Student: A methionine sits in a loop of this site, among residues that mostly lie on strands. The target is the C-terminal domain of beta-galactosidase from Pediococcus pentosaceus, and the binder is an antibody Fv.

The target sequence: MDKYSLRDSQIPFENTDAHLSVQVRQDERQKYYFITNYTDNKQIALFKDSYTEMLSGNSLNGSTTLEPYQVIVATKD

The starting Fv: VH: QVQLVQSGAEVKKPGASVKVSCKASGYTFDIFAIHWVRQAPGQGLEWMGNIYIAIGYANYAEKFKNRVTMTRDTSISTAYMELSRLRSDDTAVYYCARHGFSESFHYWGQGTLVTVSS VL: DIVMTQSPLSLPVTPGEPASISCRSSQNLLNTKGKNLLEWYLQKPGQSPQLLIYKASNRASGVPDRFSGSGSGTDFTLKISRVEAEDVGVYYCFQFLQYPLTFGQGTKVEIK

Modelled complex:
């Protein structure tokens, strides 16, 4: 099994070439995906499934825009 | 049970810096953001910023952006807020608070009084 | 920035009587799931703030049922059906829809 495929398959959005970093944390309830746009430009995350942004409660499904240096925290629905 | 315990009161002169600590226990520290809120004597609550612990990324209110730094040390489950170039109107109680799962600030520290005087 | 405006700023009350506090936001506080990202806090004298109401109308754990929140969008109300002496303190509304997160000015409730 390709090591890069396993890392890519754990990313909650399908466009893995976007300039977005992802870190994962977990507690007894769920995983939390910390997604950062580390650039001066807007980035788009194309979410694979239905997610919810932890702070705002907004839906994250399909196309989501991250502003420059924006962080969002996604939890899977 | 979740607890946030802050460092003790401080007295500072104008132009100095202060670093307040907030030690967390009772939950997975990395998961939740820590927010800093201050309250000048007789005044309302003022949000200063937060830090996403997992990644060390902070969001600052514009008013404090050039003077505040929020950091953490995950090895001791502790968040920090440092405010530089202190002025007398920075005299306040400084609170840390954790973002709750269904509500924003369910857990608060006990507050840290910072007094800035000549 | 979303400005949160409370009314009244001072509310003298008689124990046993109802009390009502208004909060208006400069922008709609509904998230994409239709939830109002509006909270109410009470700060009793000498204490840290404590959460009373989240998502405009849900009581936090341990909050007596004499407290209720209502409203949507930009206009919100906290009601105390019968004020007790332990309810004195400063009440704050708070939005967490967008950065910077912002509090109302506070409403001081005291026994007259």

How do they meet?

Tutor: Every structure and outcome here is a prediction from a modeled interface, not a measurement. Numbering runs sequentially along each chain. That methionine, target M54, lies against VH F32. VH D30 forms a salt bridge with target R25, CDR-H2 covers target F34, V71 and V73, and CDR-L1 hydrogen-bonds to target T52, S56, N58 and S59. Each design is compared with the parent sequence, the best so far.

Student: What does VH I55V in CDR-H2 do?

Tutor: Predicted affinity is higher, and the swap is kept. Valine touches target Q23, F34 and V71 as isoleucine does, while VH Y57 trades a hydrogen bond to the target Y69 backbone for contact with target T36. The smaller side chain may let the loop settle more comfortably.

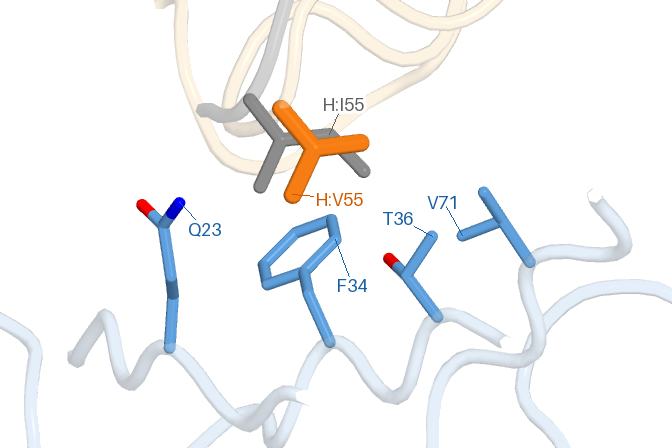
VH I55V is shown with the old side chain gray, the new one orange, and target Q23, F34, T36 and V71 blue. These views use one predicted model apiece and draw its polar contacts as dashes; only those that persist from model to model count as bonds in the text.

Student: And VH S102R in CDR-H3?

Tutor: This design has higher predicted affinity and becomes the parent sequence. Serine has no lasting contact, whereas arginine reaches target T52 and hydrogen-bonds to target T75. Its length may help, though new contacts alone do not establish a cause.

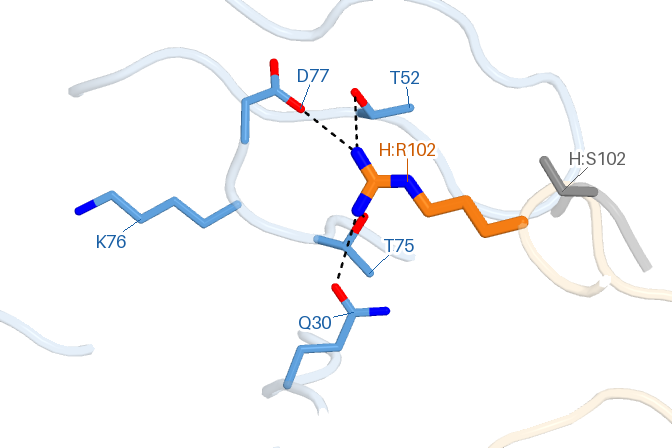
VH S102R is shown with target Q30, T52 and T75.

Student: What about VH Y52M, VH F101Y and VL Y99F together?

Tutor: Predicted affinity is far lower. In CDR-H2, methionine keeps target V71 but exchanges V73 for F34. The new CDR-H3 tyrosine hydrogen-bonds to target D27 and rests on Y32 and M54, where phenylalanine only grazes M54. In CDR-L3, a faint contact with target L55 disappears. The blame cannot be assigned to one swap.

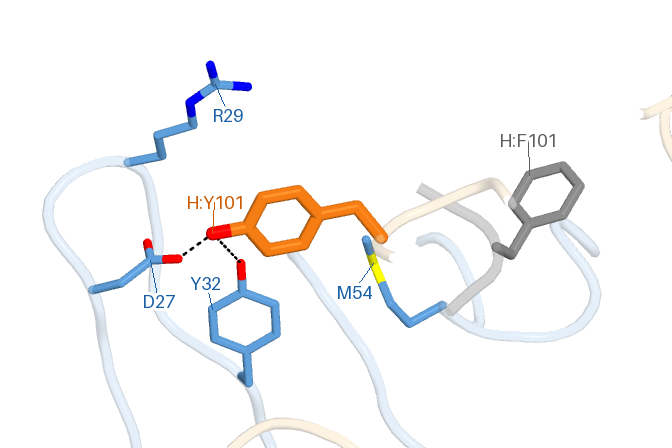
VH F101Y is shown with target D27, Y32 and M54, the old binder laid onto the new pose.

Student: How does VL N31M in CDR-L1 fare?

Tutor: It gives much lower predicted affinity. Asparagine hydrogen-bonds to the backbone of target S56, and methionine cannot donate such a bond. That may explain the loss, but this design cannot be placed reliably, so its contacts are unknown.

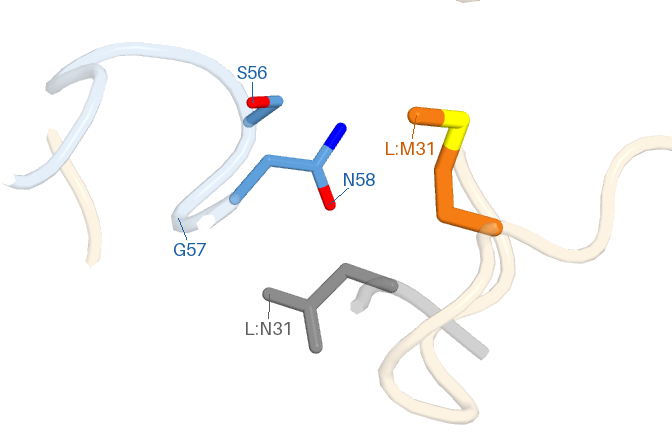
VL N31M is shown beside target S56, G57 and N58.

Student: And VL L37R, in the same loop?

Tutor: Predicted affinity is about the same, so leucine stays. Arginine retains the contact with target S56 and adds hydrogen bonds to the target backbone at L55 and S56. Perhaps the cost of pulling a charge out of water offsets them.

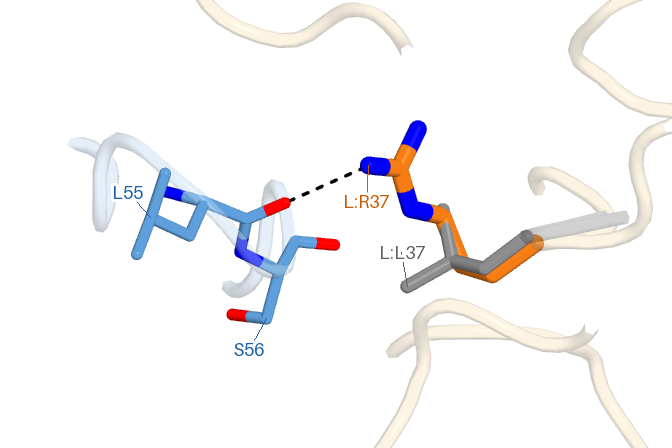
VL L37R is shown with target L55 and S56.

Student: What comes of combining VH F32Y, Y52H and Y57E?

Tutor: The combination lowers predicted affinity. The new tyrosine still meets target M54, which VH I31 now touches too. However, histidine loses target V73, and glutamate loses target T36 and Y69, leaving both with only V71. Thinner coverage of the strands is a plausible cause.

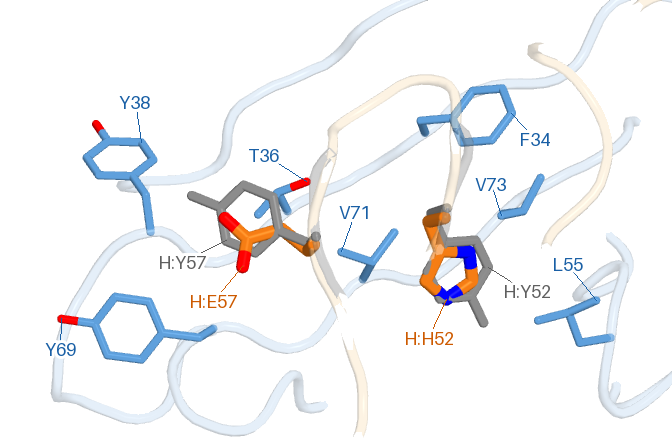
VH Y52H and Y57E are shown with target T36, Y69, V71 and V73.

Student: What about VH Y52H alone?

Tutor: Predicted affinity is again lower, so this swap is costly by itself. Tyrosine spans target V71 and V73, while histidine reaches only V71. The two valines probably suit the larger, more hydrophobic ring.

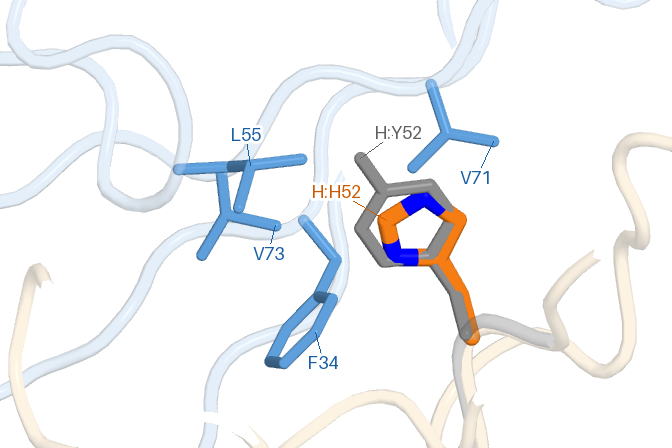
VH Y52H is shown with target F34, L55, V71 and V73.

Student: And VH F32M in CDR-H1?

Tutor: Far lower predicted affinity follows. Methionine fails to hold phenylalanine's contact with target M54, and gains elsewhere, at target R25, L55 and F34, do not compensate. A rigid aromatic face likely supports the target's methionine better than another flexible chain does.

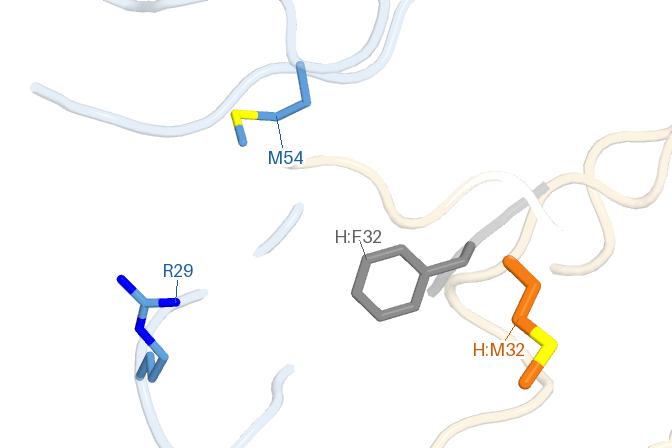
VH F32M is shown near target R29 and M54.

Student: What happens with VH R102L?

Tutor: Predicted affinity hardly moves, and arginine stays. Leucine has no stable contact, so arginine's contacts with target T52 and T75 appear dispensable. They therefore do not explain the earlier gain over serine.

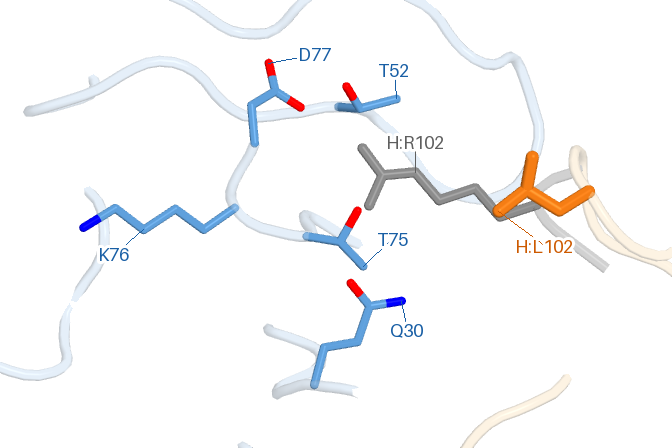
VH R102L is shown with target Q30, T52 and T75.

Student: How about VL F96G in CDR-L3?

Tutor: It leaves predicted affinity essentially unchanged and is not kept. Phenylalanine rests on target L55, while glycine only brushes L55 and S56. This ring seems to contribute little.

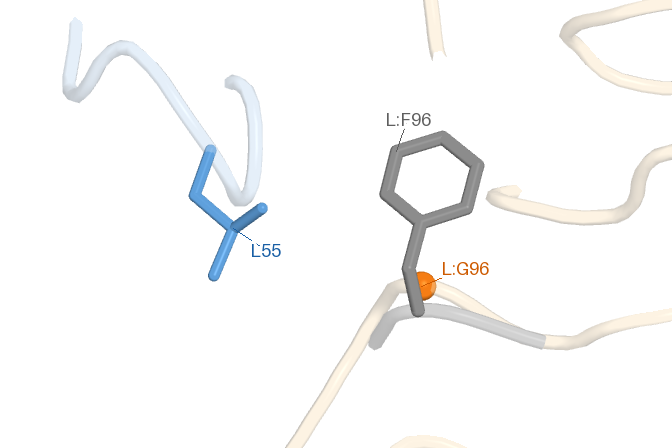
VL F96G is shown beside target L55.

Student: What do VH T28I, VH G100N and VL T32N do together?

Tutor: Predicted affinity is higher, and all three enter the parent sequence. VH I28 in CDR-H1 and VH N100 in CDR-H3 turn glancing contacts into packing against target D27 and M54, respectively. VL N32 in CDR-L1 gives up a side-chain hydrogen bond to target N58, keeps the bonds involving backbone, and adds packing on target S59. VH F101 also gains a backbone-to-backbone bond with target L55. The fit may be closer overall, but no single swap can take the credit.

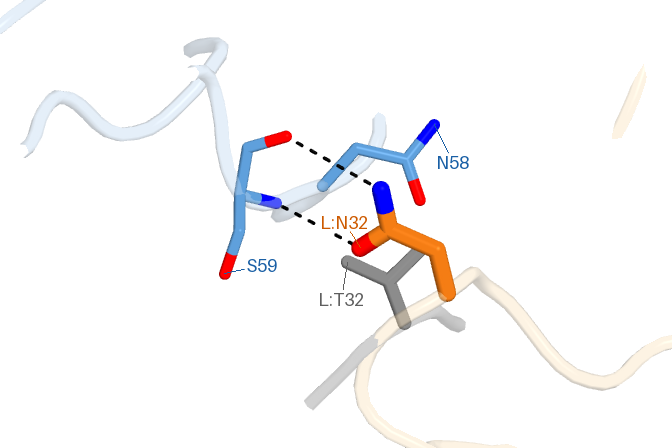
VL T32N is shown with target N58 and S59.

Student: And VH I31K in CDR-H1?

Tutor: That makes predicted affinity much lower. In the parent sequence, isoleucine sits against target D27 and Y32. Lysine might seem a partner for the aspartate, but no trustworthy pose emerges. Losing a compact hydrophobic side chain may be the problem.

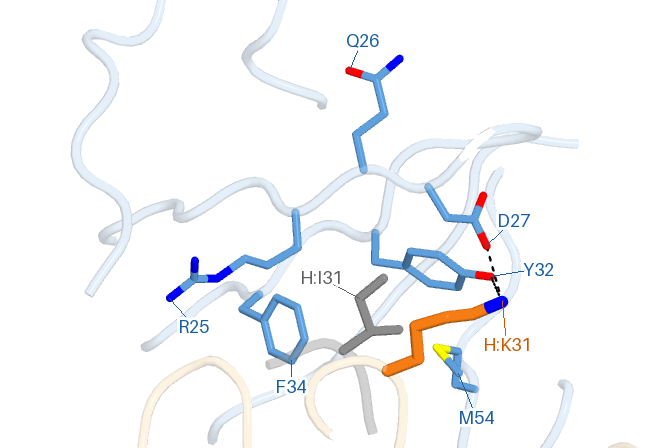
VH I31K is shown with target R25, D27 and Y32.

Student: What about VH I31G instead?

Tutor: Here too predicted affinity is far lower, and the pose is uncertain. Glycine removes the side chain without adding charge, which suggests that both swaps suffer from losing isoleucine's packing.

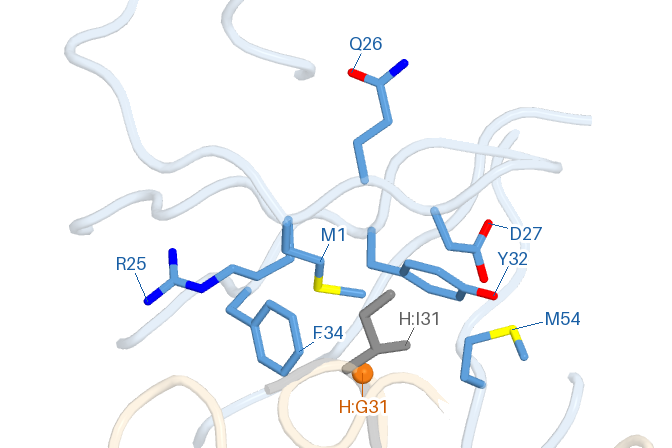
VH I31G is shown with target R25, D27 and Y32.

Student: How does VH A54G in CDR-H2 turn out?

Tutor: The design has lower predicted affinity. Its backbone hydrogen bond to target R25 survives, but alanine's packing against target R25 and F34 is gone. The methyl group probably fills useful space, and glycine may also loosen the loop.

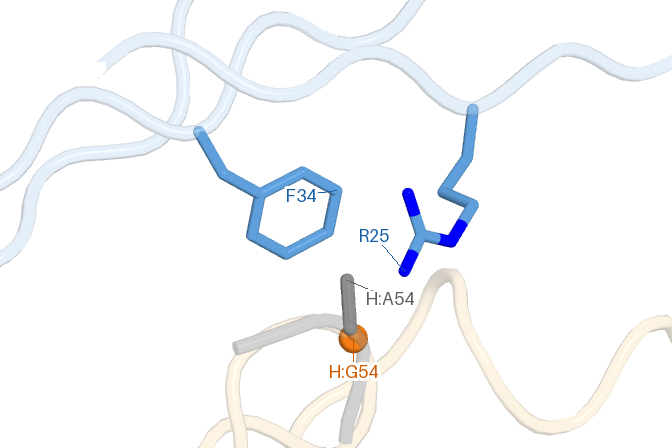
VH A54G is shown beside target R25 and F34.

Student: And VH F101H in CDR-H3?

Tutor: Predicted affinity is about level, so phenylalanine remains. Histidine preserves the backbone bonds with target M54 and L55 and the contacts with S56 and G57. It adds packing on target M54, as VL Y99 does on target L55, without evident benefit.

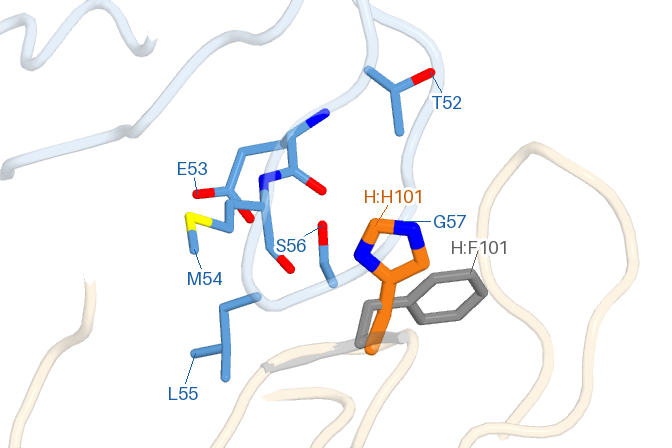
VH F101H is shown with target M54, L55, S56 and G57.

Student: What about VH I28V, VH I31F and VL K33V together?

Tutor: They give far lower predicted affinity. VH V28 lets go of target D27, and VL V33 cannot make lysine's hydrogen bond to target T52. VH F31 adds target R25 and Q26 to its contacts, yet VH F32 loses target M54, VH Y52 loses target V73, and VL N32 stops packing against target S59. The bulkier ring might displace its neighbors, but the swaps are not separated.

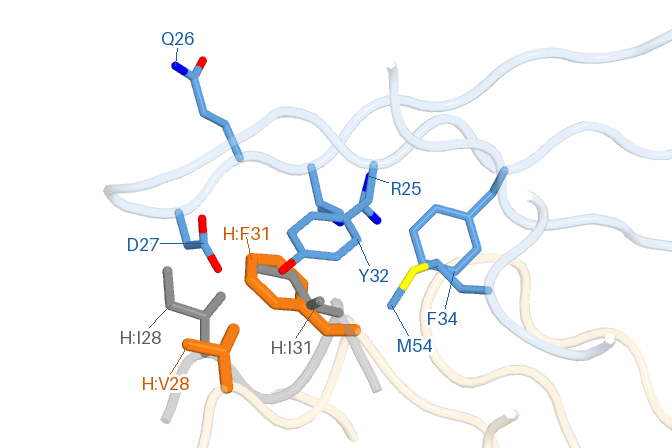
VH I31F and I28V are shown with target R25, Q26, D27 and Y32.

Student: What does VH F101Y do on its own?

Tutor: Little changes in predicted affinity, and the parent sequence stands. Tyrosine keeps the backbone bond with target M54 and loses the one with L55, while packing is gained at target M54, T36 and L55. This hints that the swap is not behind the earlier drop with VH Y52M and VL Y99F, although the parent sequence differs.

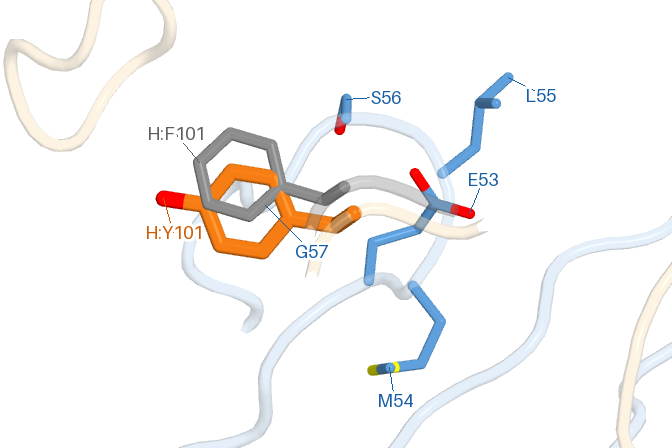
VH F101Y is shown with target M54, L55, S56 and G57.

Student: And VH N100S?

Tutor: Predicted affinity is similar, and asparagine is retained. Serine also lies against target M54. VH F101 loses its backbone bond with target L55, so that bond again looks dispensable.

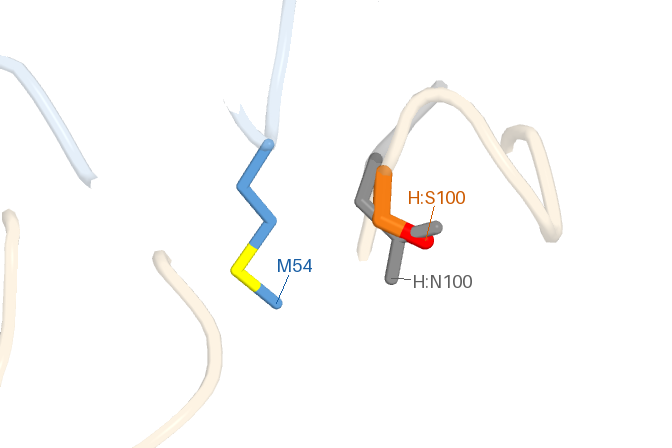
VH N100S is shown beside target M54.

Student: Which design is best overall?

Tutor: The one carrying VH T28I, I55V, G100N and S102R with VL T32N. Its predicted affinity is far higher than that of the starting Fv, and its interface is modeled with confidence.

Its sequence: VH: QVQLVQSGAEVKKPGASVKVSCKASGYIFDIFAIHWVRQAPGQGLEWMGNIYIAVGYANYAEKFKNRVTMTRDTSISTAYMELSRLRSDDTAVYYCARHNFRESFHYWGQGTLVTVSS VL: DIVMTQSPLSLPVTPGEPASISCRSSQNLLNNKGKNLLEWYLQKPGQSPQLLIYKASNRASGVPDRFSGSGSGTDFTLKISRVEAEDVGVYYCFQFLQYPLTFGQGTKVEIK

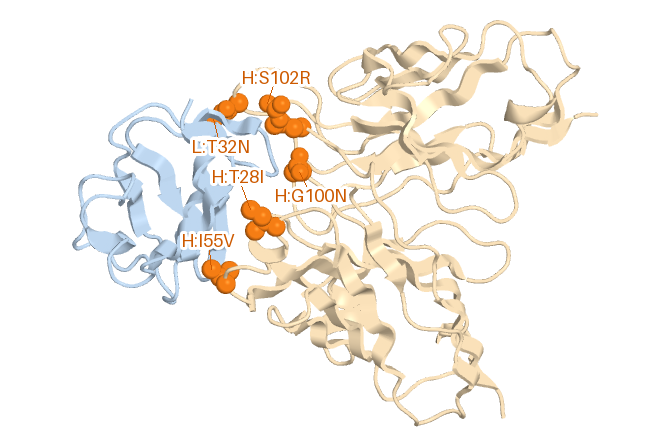
The whole final complex is shown with the target pale blue, the binder pale orange, and side chains that differ from the start as orange spheres.

Student: So what does this target want from a binder?

Tutor: The predictions favor well-fitted hydrophobic side chains in CDR-H1 and CDR-H2: isoleucine at VH 31 against target D27 and Y32, an aromatic ring at VH 32 on target M54, and tyrosine at VH 52 across target V71 and V73. Near target F34 they favor modest size, with alanine at VH 54 and valine at VH 55. In CDR-L1 they favor polar groups, especially asparagine at VL 31 facing the target S56 backbone. VH I28, VH N100 and VL N32 are supported only as a set.

There is more freedom at VH 100 and 101 and at VL 37 and 96, where gaining or losing a contact can leave predicted affinity unchanged. At VH 102, leucine does about as well as arginine, which ends up near the like charge of target R29. The predictions argue against lysine or glycine at VH 31, methionine at VH 32 or VL 31, histidine at VH 52, and glycine at VH 54.